Shaping a nanobody to a PilZ domain-containing protein

A tyrosine on a helix marks one end of this binding site on a PilZ domain-containing protein from Ignatzschineria. Nearby lie strands and loops bearing phenylalanines and polar residues. The structures and binding effects described here are all computed rather than measured, and may be mistaken.

The target sequence is: MSNPKKIEAKFANASQVPQYYLPFLKNGGFFFNTDFPFQLNDLIILEITLPDGDPTPIKTEGRVALITAKTAETIHHITDHQGIGVAIEKEHHLLQTRINALLRMHEATTRS

The starting nanobody is: QVQLQESGGGLVQPGGSLRLSCAASGRTYDTDPTSWFRQAPGKEREFVATAEWGIGWKFYADSVQGRFTVSRDNAKNTVYLQMNSLKPEDTAVYYCAIFRSLRGEPDKKYWGQGTQVTVSS

The two are predicted to dock like this:
């Protein structure tokens, strides 16, 4: 069993959230564009800072749930990227609430 | 076309520090990760660290976690690898690379030419 791998990320504005967030994963998740050879089920320690006025990082656990070589389908992003999708291990109510608010904020500005 | 040039390598005693630079010429994108690799004589090239500059996500190899830090000076289009608490096993040629992934284009990887780091008494 390998040691958990740590990914730190800091979102600067709401428009970045739909570029990385994967709502179709069970408890939500994040896509990371990388050619590092992560494996399915790798345990990931995520430290996420959101751009909603609270700079406190959210630390949570996730697992690599998908690995894509050329295409990843996301809500706002069909891509030729090599990367990984990290699914949040357990329901994280605070993270989900803040992500949903940021997604709604971004949607409101693009409808204009 | 992106061209990368590493610099800052040299000879340093165990426990010392060095800062490597990776200067890019040509167009670069915040969402394309910059990675550091190293290769010791007779060994395979190994991953050291990666950073992406959009949301600033970072990932380090276990062997360097806590000792090495990646950063960027956006104005100079230069990425840095700060290496602290250096050990003889860190001796290698260090390379930077950019993984270019644009919508509608094939993925590309650009490599620098390398800079030698030697950790010895």
């Amino acid at each position: 069993m390998s040691n958990p791998k740590k990914i730190e990320a800091k979102f600067a504005n709401a428009s970045q959230v739909p570029q990385y967030y994967l709502p179709f994963l069970k408890n939500g998740g994040f896509f990371f564009n990388t050619d590092f050879p992560f494996q399915l089920n790798d345990l990931i320690i995520l430290e996420i800072t959101l751009p909603d006025g609270d700079p406190t990082p959210i630390k949570t656990e996730g697992r690599v749930a998908l690995i894509t070589a050329k295409t990843a389908e996301t809500i706002h992003h069909i891509t030729d990227h090599q990367g990984i999708g990290v699914a949040i291990e357990k329901e994280h109510h605070l993270l989900q609430t803040r992500i949903n608010a940021l997604l709604r904020m971004h949607e409101a500005t693009t409808r204009s | 076309q992106v061209q990368l040039q590493e610099s800052g390598g040299g000879l340093v005693q165990p426990g010392g520090s060095l800062r490597l630079s990776c200067a890019a010429s040509g167009r670069t994108y915040d969402t394309d990760p910059t990675s550091w690799f190293r290769q010791a004589p007779g060994k395979e090239r190994e991953f050291v660290a990666t950073a992406e500059w959009g949301i600033g996500w970072k990932f380090y190899a276990d062997s360097v976690q806590g000792r090495f830090t990646v950063s960027r000076d956006n104005a100079k289009n230069t990425v840095y690898l700060q290496m602290n608490s250096l050990k003889p096993e860190d001796t290698a040629v260090y390379y930077c690379a950019i993984f270019r992934s644009l919508r509608g284009e094939p993925d590309k990887k650009y490599w620098g030419q390398g800079t030698q780091v030697t950790v010895s008494s």

Numbering runs sequentially along each chain, without an antibody numbering scheme. Initially, the binder's CDR2 loop lies along target Glu8 and Lys10 and reaches the tyrosine, Tyr20, while CDR3 meets target Asp35, Lys70, His81 and Gln82. Every swap is made in the binder, on the best design so far.

The first trial combines P33H and W57H, and predicted binding deteriorates sharply. Binder Pro33, in CDR1, had rested on target Asn33, and binder Trp57, in CDR2, had covered target Ile7, Ala9, Phe32 and Thr34. The variant cannot be placed reliably. Histidine may be too polar for that largely hydrophobic patch, though either swap could be responsible. Both are dropped.

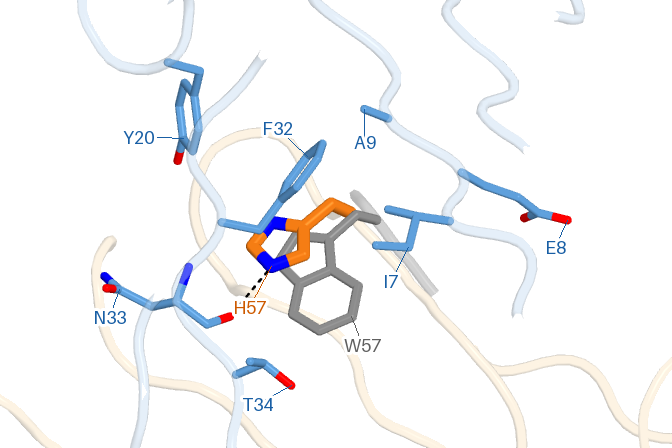
W57H is shown near target Ile7, Ala9 and Phe32, with the old side chain gray, the new one orange and target residues blue. Each close-up shows one of several predicted models, with close polar atoms joined by dashes; the description keeps to bonds found in a majority of the models.

The pair I55R and F99V is predicted to fall far short of the starting design. Binder Ile55 had nestled among target Ala9, Phe11, Gln16 and Tyr20, while Phe99 in CDR3 lay against target Asp35 and Gln82. No dependable pose emerges. Burying arginine's charge among aromatic rings is a plausible cost, and neither swap is kept.

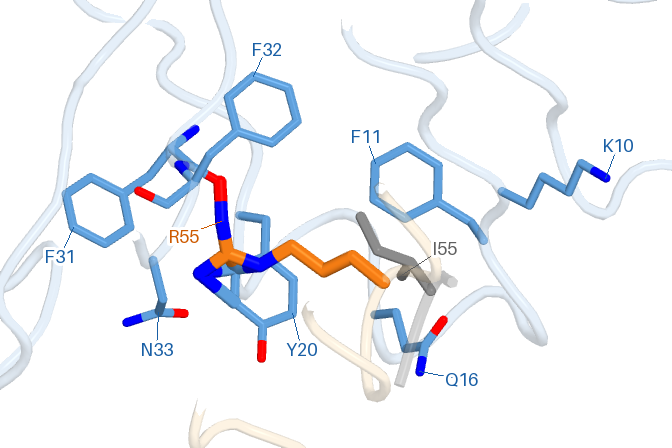
I55R is shown with target Phe11, Gln16, Tyr20 and Phe32.

For the binder carrying T50H and D107N, modelled association is favored over the starting design. Binder Thr50 in CDR2 had no lasting contact, whereas histidine reaches target Thr34, packing and hydrogen bonding there. In CDR3, Asn107 trades aspartate's salt bridge with target Lys70 for hydrogen bonds to both Lys70 and Gln82. An amide can donate as well as accept, which may suit these partners. Both swaps carry forward.

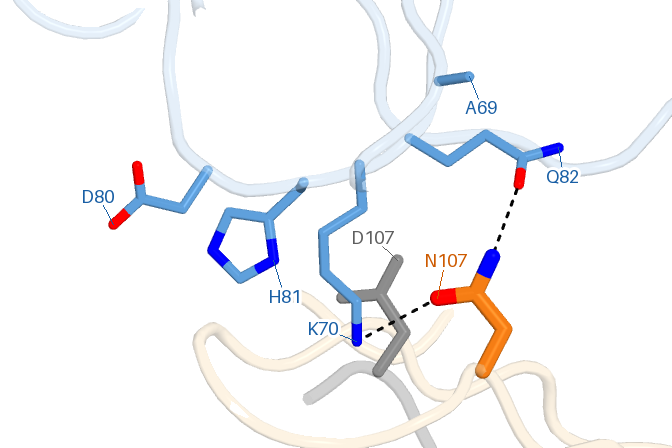
D107N is shown with target Lys70, His81 and Gln82.

Introducing W57L and S101Q raises predicted affinity. Binder Leu57 keeps only Ile7 and Phe32 of tryptophan's target contacts. In CDR3, Gln101 loses serine's backbone hydrogen bond to target His81 but packs against both His81 and Gln82, still bonding to the latter's backbone. Binder Glu52 also gains a hydrogen bond to target Asn33, perhaps given room by the smaller leucine. This becomes the best design so far.

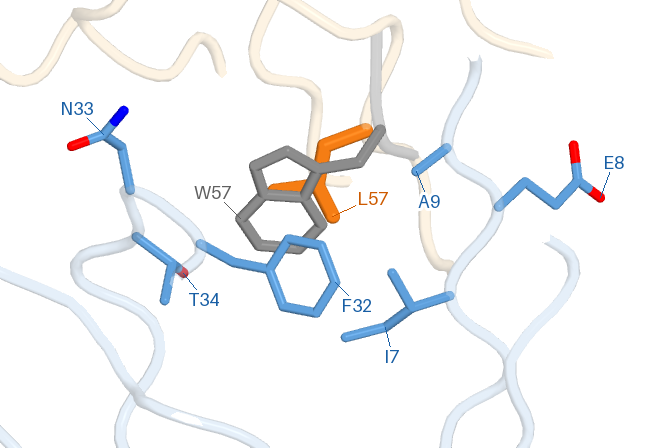
W57L is shown with target Ile7, Phe32 and Asn33.

With I55V and L57W, the nanobody is predicted to be a poorer binder. The shorter Val55 no longer reaches target Ala9 or Phe32. Tryptophan recovers its broad footprint, including target Asn33, but binder Glu52 loses its hydrogen bond to that residue. Wider coverage at binder position 57 apparently does not offset these losses, and the pair is set aside.

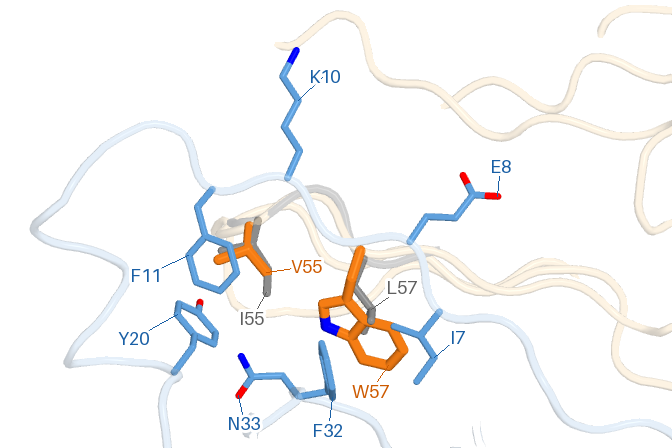
I55V and L57W are shown with target Ile7, Phe11, Tyr20, Phe32 and Asn33.

When I55W and L102A modify the binder, its computed affinity falls. Trp55 reaches target Phe30 but gives up Gln16, while Ala102 in CDR3 preserves leucine's backbone hydrogen bond to target Lys70. Binder Gln101 and Asn107 each lose a contact with target Gln82. The bulky ring may disturb the fit, or leucine may have supported CDR3. Neither swap stays.

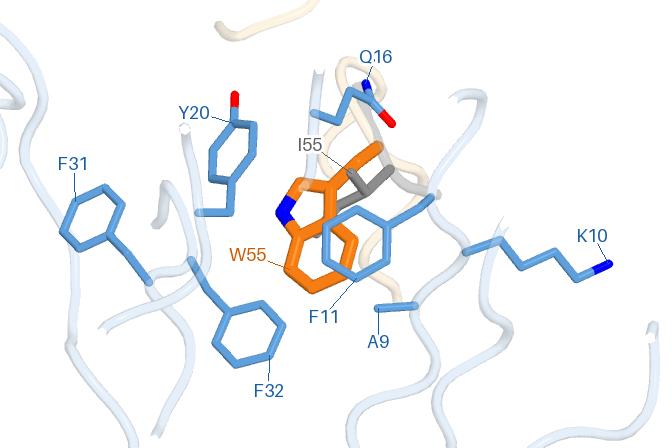
I55W is shown with target Ala9, Phe11, Tyr20 and Phe32.

The next trial pairs I55P with P106V, and predicted binding deteriorates greatly. Binder Pro55 keeps the backbone hydrogen bond to target Lys10 and rests on Phe11 and Tyr20, but leaves Ala9, Gln16 and Phe32. Binder position 106 only grazes the target either way. Poorer pocket filling is a likely cost, and moving prolines may also strain both loops. The pair is discarded.

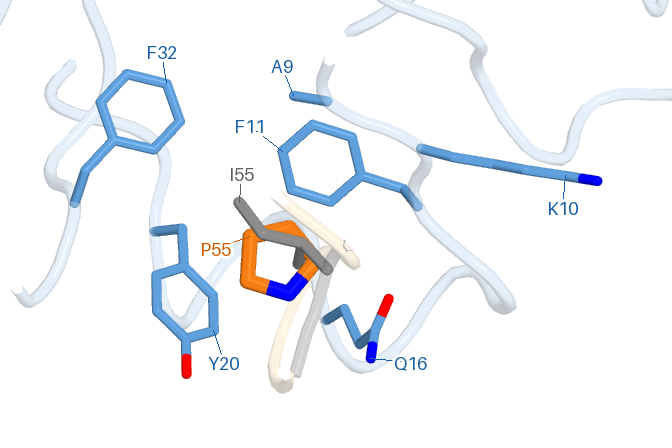
I55P is shown with target Lys10, Phe11 and Tyr20.

Together, I55Q and F99T are predicted to outperform the best design so far. Binder Gln55 still packs against target Phe11, Tyr20 and Phe32, and adds hydrogen bonds to the backbone of target Phe31 and Asn33. The aromatic pocket thus offers polar partners that isoleucine cannot use. Binder Thr99 gives up phenylalanine's contact with target Gln82 but hydrogen bonds to Asp35, a natural partner for a hydroxyl. Both swaps are adopted, though their contributions cannot be separated.

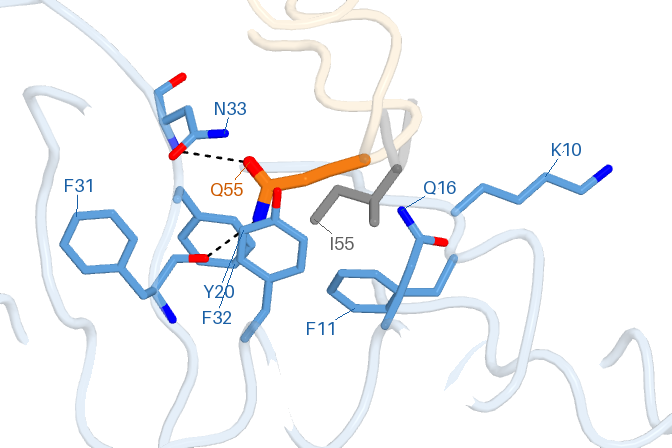
I55Q is shown with target Phe11, Tyr20, Phe31, Phe32 and Asn33.

For the binder carrying H50T and Q101S, association is predicted to be less favorable. Thr50 merely brushes target Thr34, losing histidine's hydrogen bond. Ser101 bonds to the backbone of target Asp80 in place of Gln82 and no longer leans on His81. Binder Leu102 also loses its bond to target Lys70. The shorter side chains seem to leave gaps, so His50 and Gln101 remain.

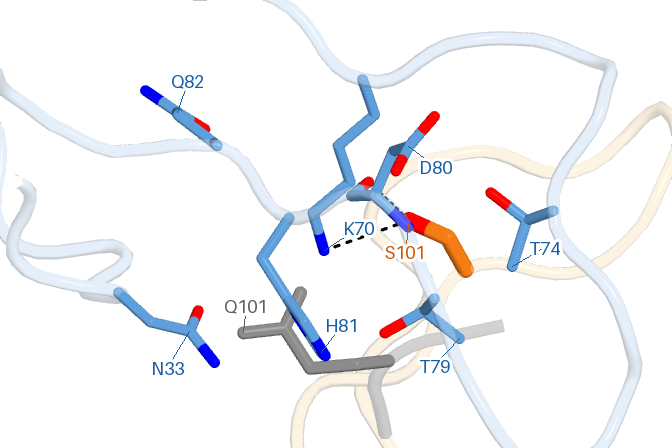
Q101S is shown with target Asp80, His81 and Gln82.

Introducing E52R and E105Q lowers predicted affinity steeply. Binder Glu52 in CDR2 had packed and hydrogen bonded against target Asn33, whereas Glu105 in CDR3 scarcely reached target Lys70. The variant has no trustworthy pose. Placing a longer, oppositely charged residue at the closer contact seems the likelier cause, but neither swap is tested alone. Both are rejected.

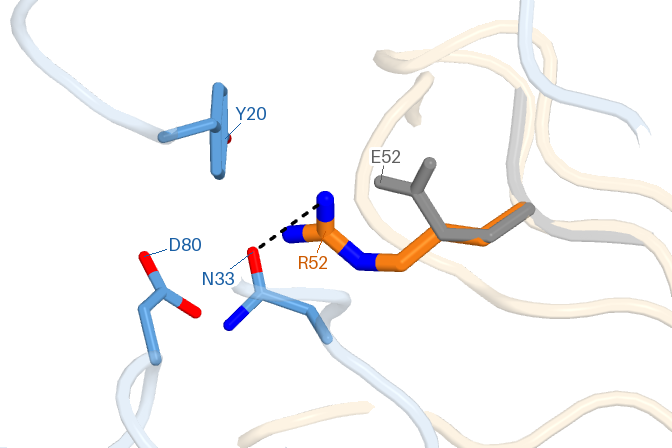
E52R is shown with target Tyr20, Asn33 and Asp80.

With L57W and Q101S, predicted binding is about on par with the best design so far. The pose shifts, and binder Trp57 spreads over target Ala9, Phe11, Tyr20 and Phe32, where leucine now touched only Phe32. Binder Ser101 has no stable contact, and His50 moves from target Thr34 to Phe36. Gains and losses may cancel, suggesting that the earlier advantage of Leu57 with Gln101 depends on their surroundings. That pair stays in place.

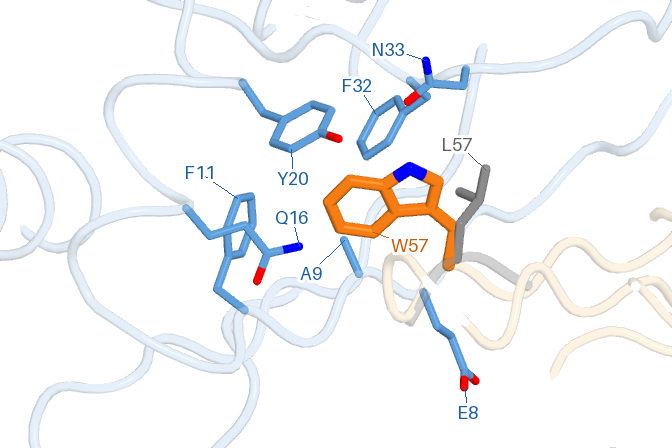
L57W is shown with target Ala9, Phe11, Tyr20 and Phe32.

When T31S and T99I modify the binder, its modelled affinity falls a long way. In CDR1, Ser31 lacks threonine's methyl group and almost loses touch with target His81. Binder Ile99 still lies against target Asp35 but cannot hydrogen bond to it. Both losses may matter, although they hardly explain so large a drop. The threonines are retained.

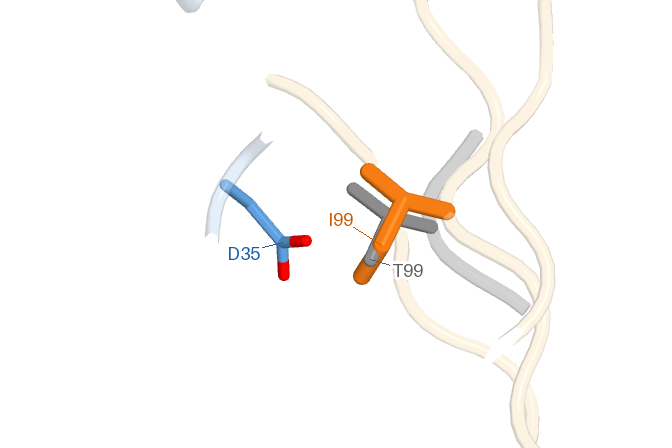
T99I is shown beside target Asp35.

The following trial combines P33N and L57D, and predicted binding deteriorates severely. Binder Pro33 had only skimmed target residues 33 to 35, and Leu57 had rested on target Phe32. No convincing pose is found. A carboxylate is probably costly beside that ring, though losing proline could also loosen CDR1. Neither swap is kept.

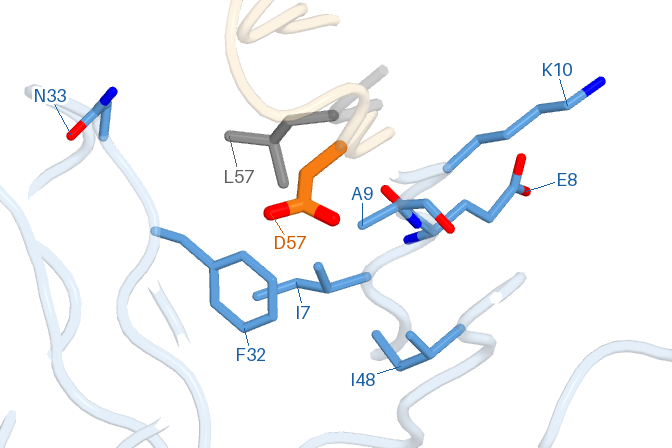
L57D is shown near target Ile7, Ala9 and Phe32, with the variant laid onto the earlier design's pose.

The pair G56D and T99G is predicted to underperform the best design so far. In CDR2, Asp56 keeps glycine's backbone hydrogen bond to target Lys10 and adds packing, but no salt bridge. Binder Gly99 leaves target Asp35, while binder Glu52 now sits close to that like charge, and His50 loses target Thr34. Weaker support around Asp35 may explain the result. The pair is dropped.

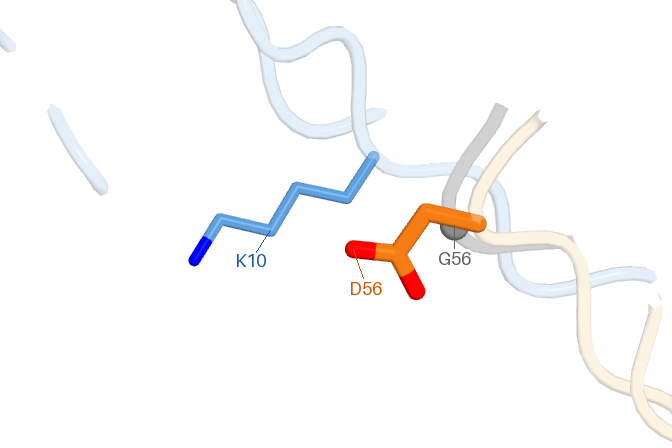
G56D is shown beside target Lys10.

For the binder carrying H50T and Q55I, computed association is disfavored. Thr50 again loses the hydrogen bond to target Thr34. Ile55 packs among the aromatic rings but lacks glutamine's bonds to the target backbone. The pose shifts, and binder Lys58 loses its backbone pairing with target Glu8. The polar side chains may help hold CDR2 in register, and both remain.

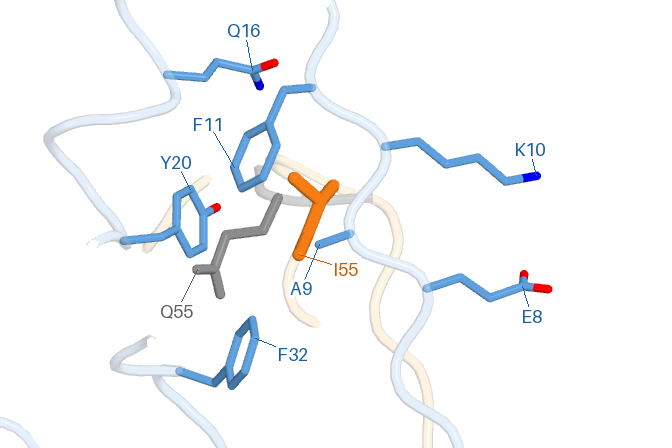
Q55I is shown with target Ala9, Phe11, Tyr20 and Phe32.

Introducing P33D and S35T lowers predicted affinity. Where proline made only glancing contact, binder Asp33 hydrogen bonds to the backbone of target Asp35 but brings two negative charges together. Binder Thr35 loses serine's faint contact with the same aspartate, and His50 stops packing on target Thr34. Repulsion plausibly outweighs the new bond, and the swaps are set aside.

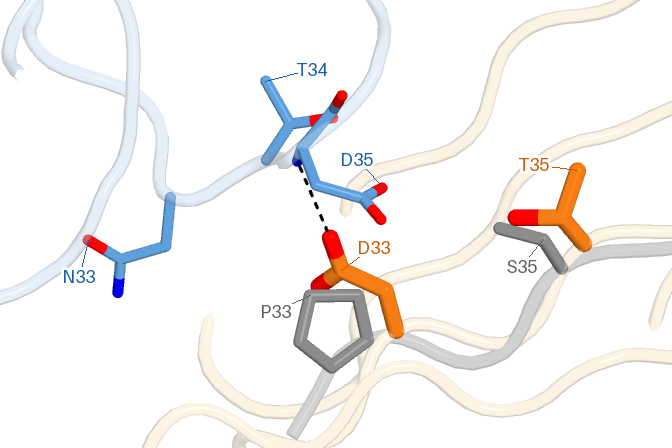
P33D and S35T are shown with target Asn33, Thr34 and Asp35.

With L57I and F59M, the nanobody is expected to be a poorer binder. Ile57 keeps target Phe32 and adds Asn33. In CDR2, Met59 retains target Ile7, Phe36 and Phe38 but loses phenylalanine's contacts with Pro4 and Thr34. Binder Gln55 also loses target Lys10 and Phe11. A flat ring may fill this patch better, or isoleucine's branching may displace the loop. Neither swap is adopted.

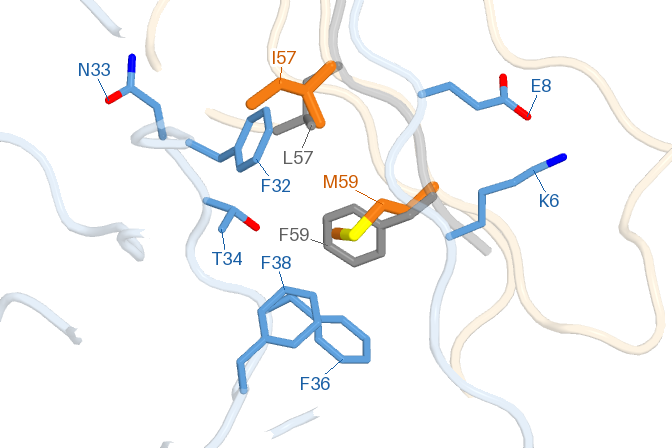
F59M and L57I are shown with target Phe32, Asn33, Phe36 and Phe38.

The best design overall carries T50H, I55Q, W57L, F99T, S101Q and D107N. It has a confidently modelled interface and is predicted to bind far better than the start.

Its sequence is: QVQLQESGGGLVQPGGSLRLSCAASGRTYDTDPTSWFRQAPGKEREFVAHAEWGQGLKFYADSVQGRFTVSRDNAKNTVYLQMNSLKPEDTAVYYCAITRQLRGEPNKKYWGQGTQVTVSS

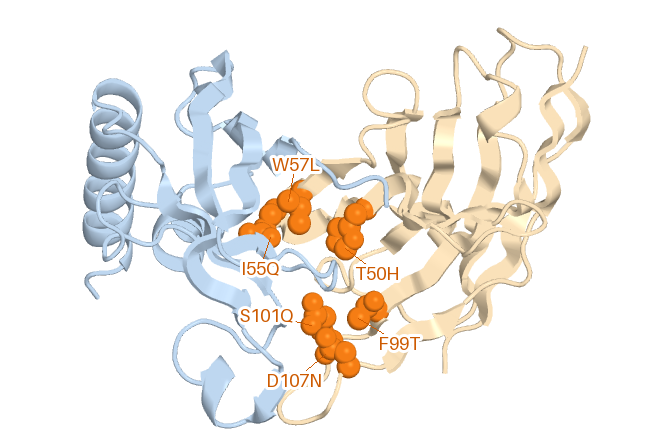
The whole final complex is shown with the target pale blue, the binder pale orange and the side chains that differ from the start as orange spheres.

The predictions favor a CDR2 whose backbone pairs with target Glu8 and Lys10 through binder positions 55, 56 and 58. At binder position 55 they favor glutamine, which packs among target Phe11, Tyr20 and Phe32 while bonding to the backbone beside them. Binder position 57 suits a hydrophobic residue against target Phe32, either leucine or, in some settings, tryptophan. The favored design also keeps an aromatic Phe59 against target Phe36 and Phe38.

Elsewhere, the predictions favor well-placed hydrogen bonding groups: binder His50 at target Thr34, Glu52 at target Asn33, Thr99 at target Asp35, and the amides of binder Gln101 and Asn107 around target Lys70, His81 and Gln82. Salt bridges from binder Asp62, Arg103 and Lys109 to target Lys5, Asp80 and Asp35, respectively, complete the interface, though these were never varied.

Because every swap came with a partner, the cautions are inferences too. The predictions argue against charged residues at binder positions 55 and 57, arginine at 52, shorter side chains at 50 and 55, replacing the hydroxyl at 99 with an aliphatic group or glycine, and extra negative charge beside target Asp35.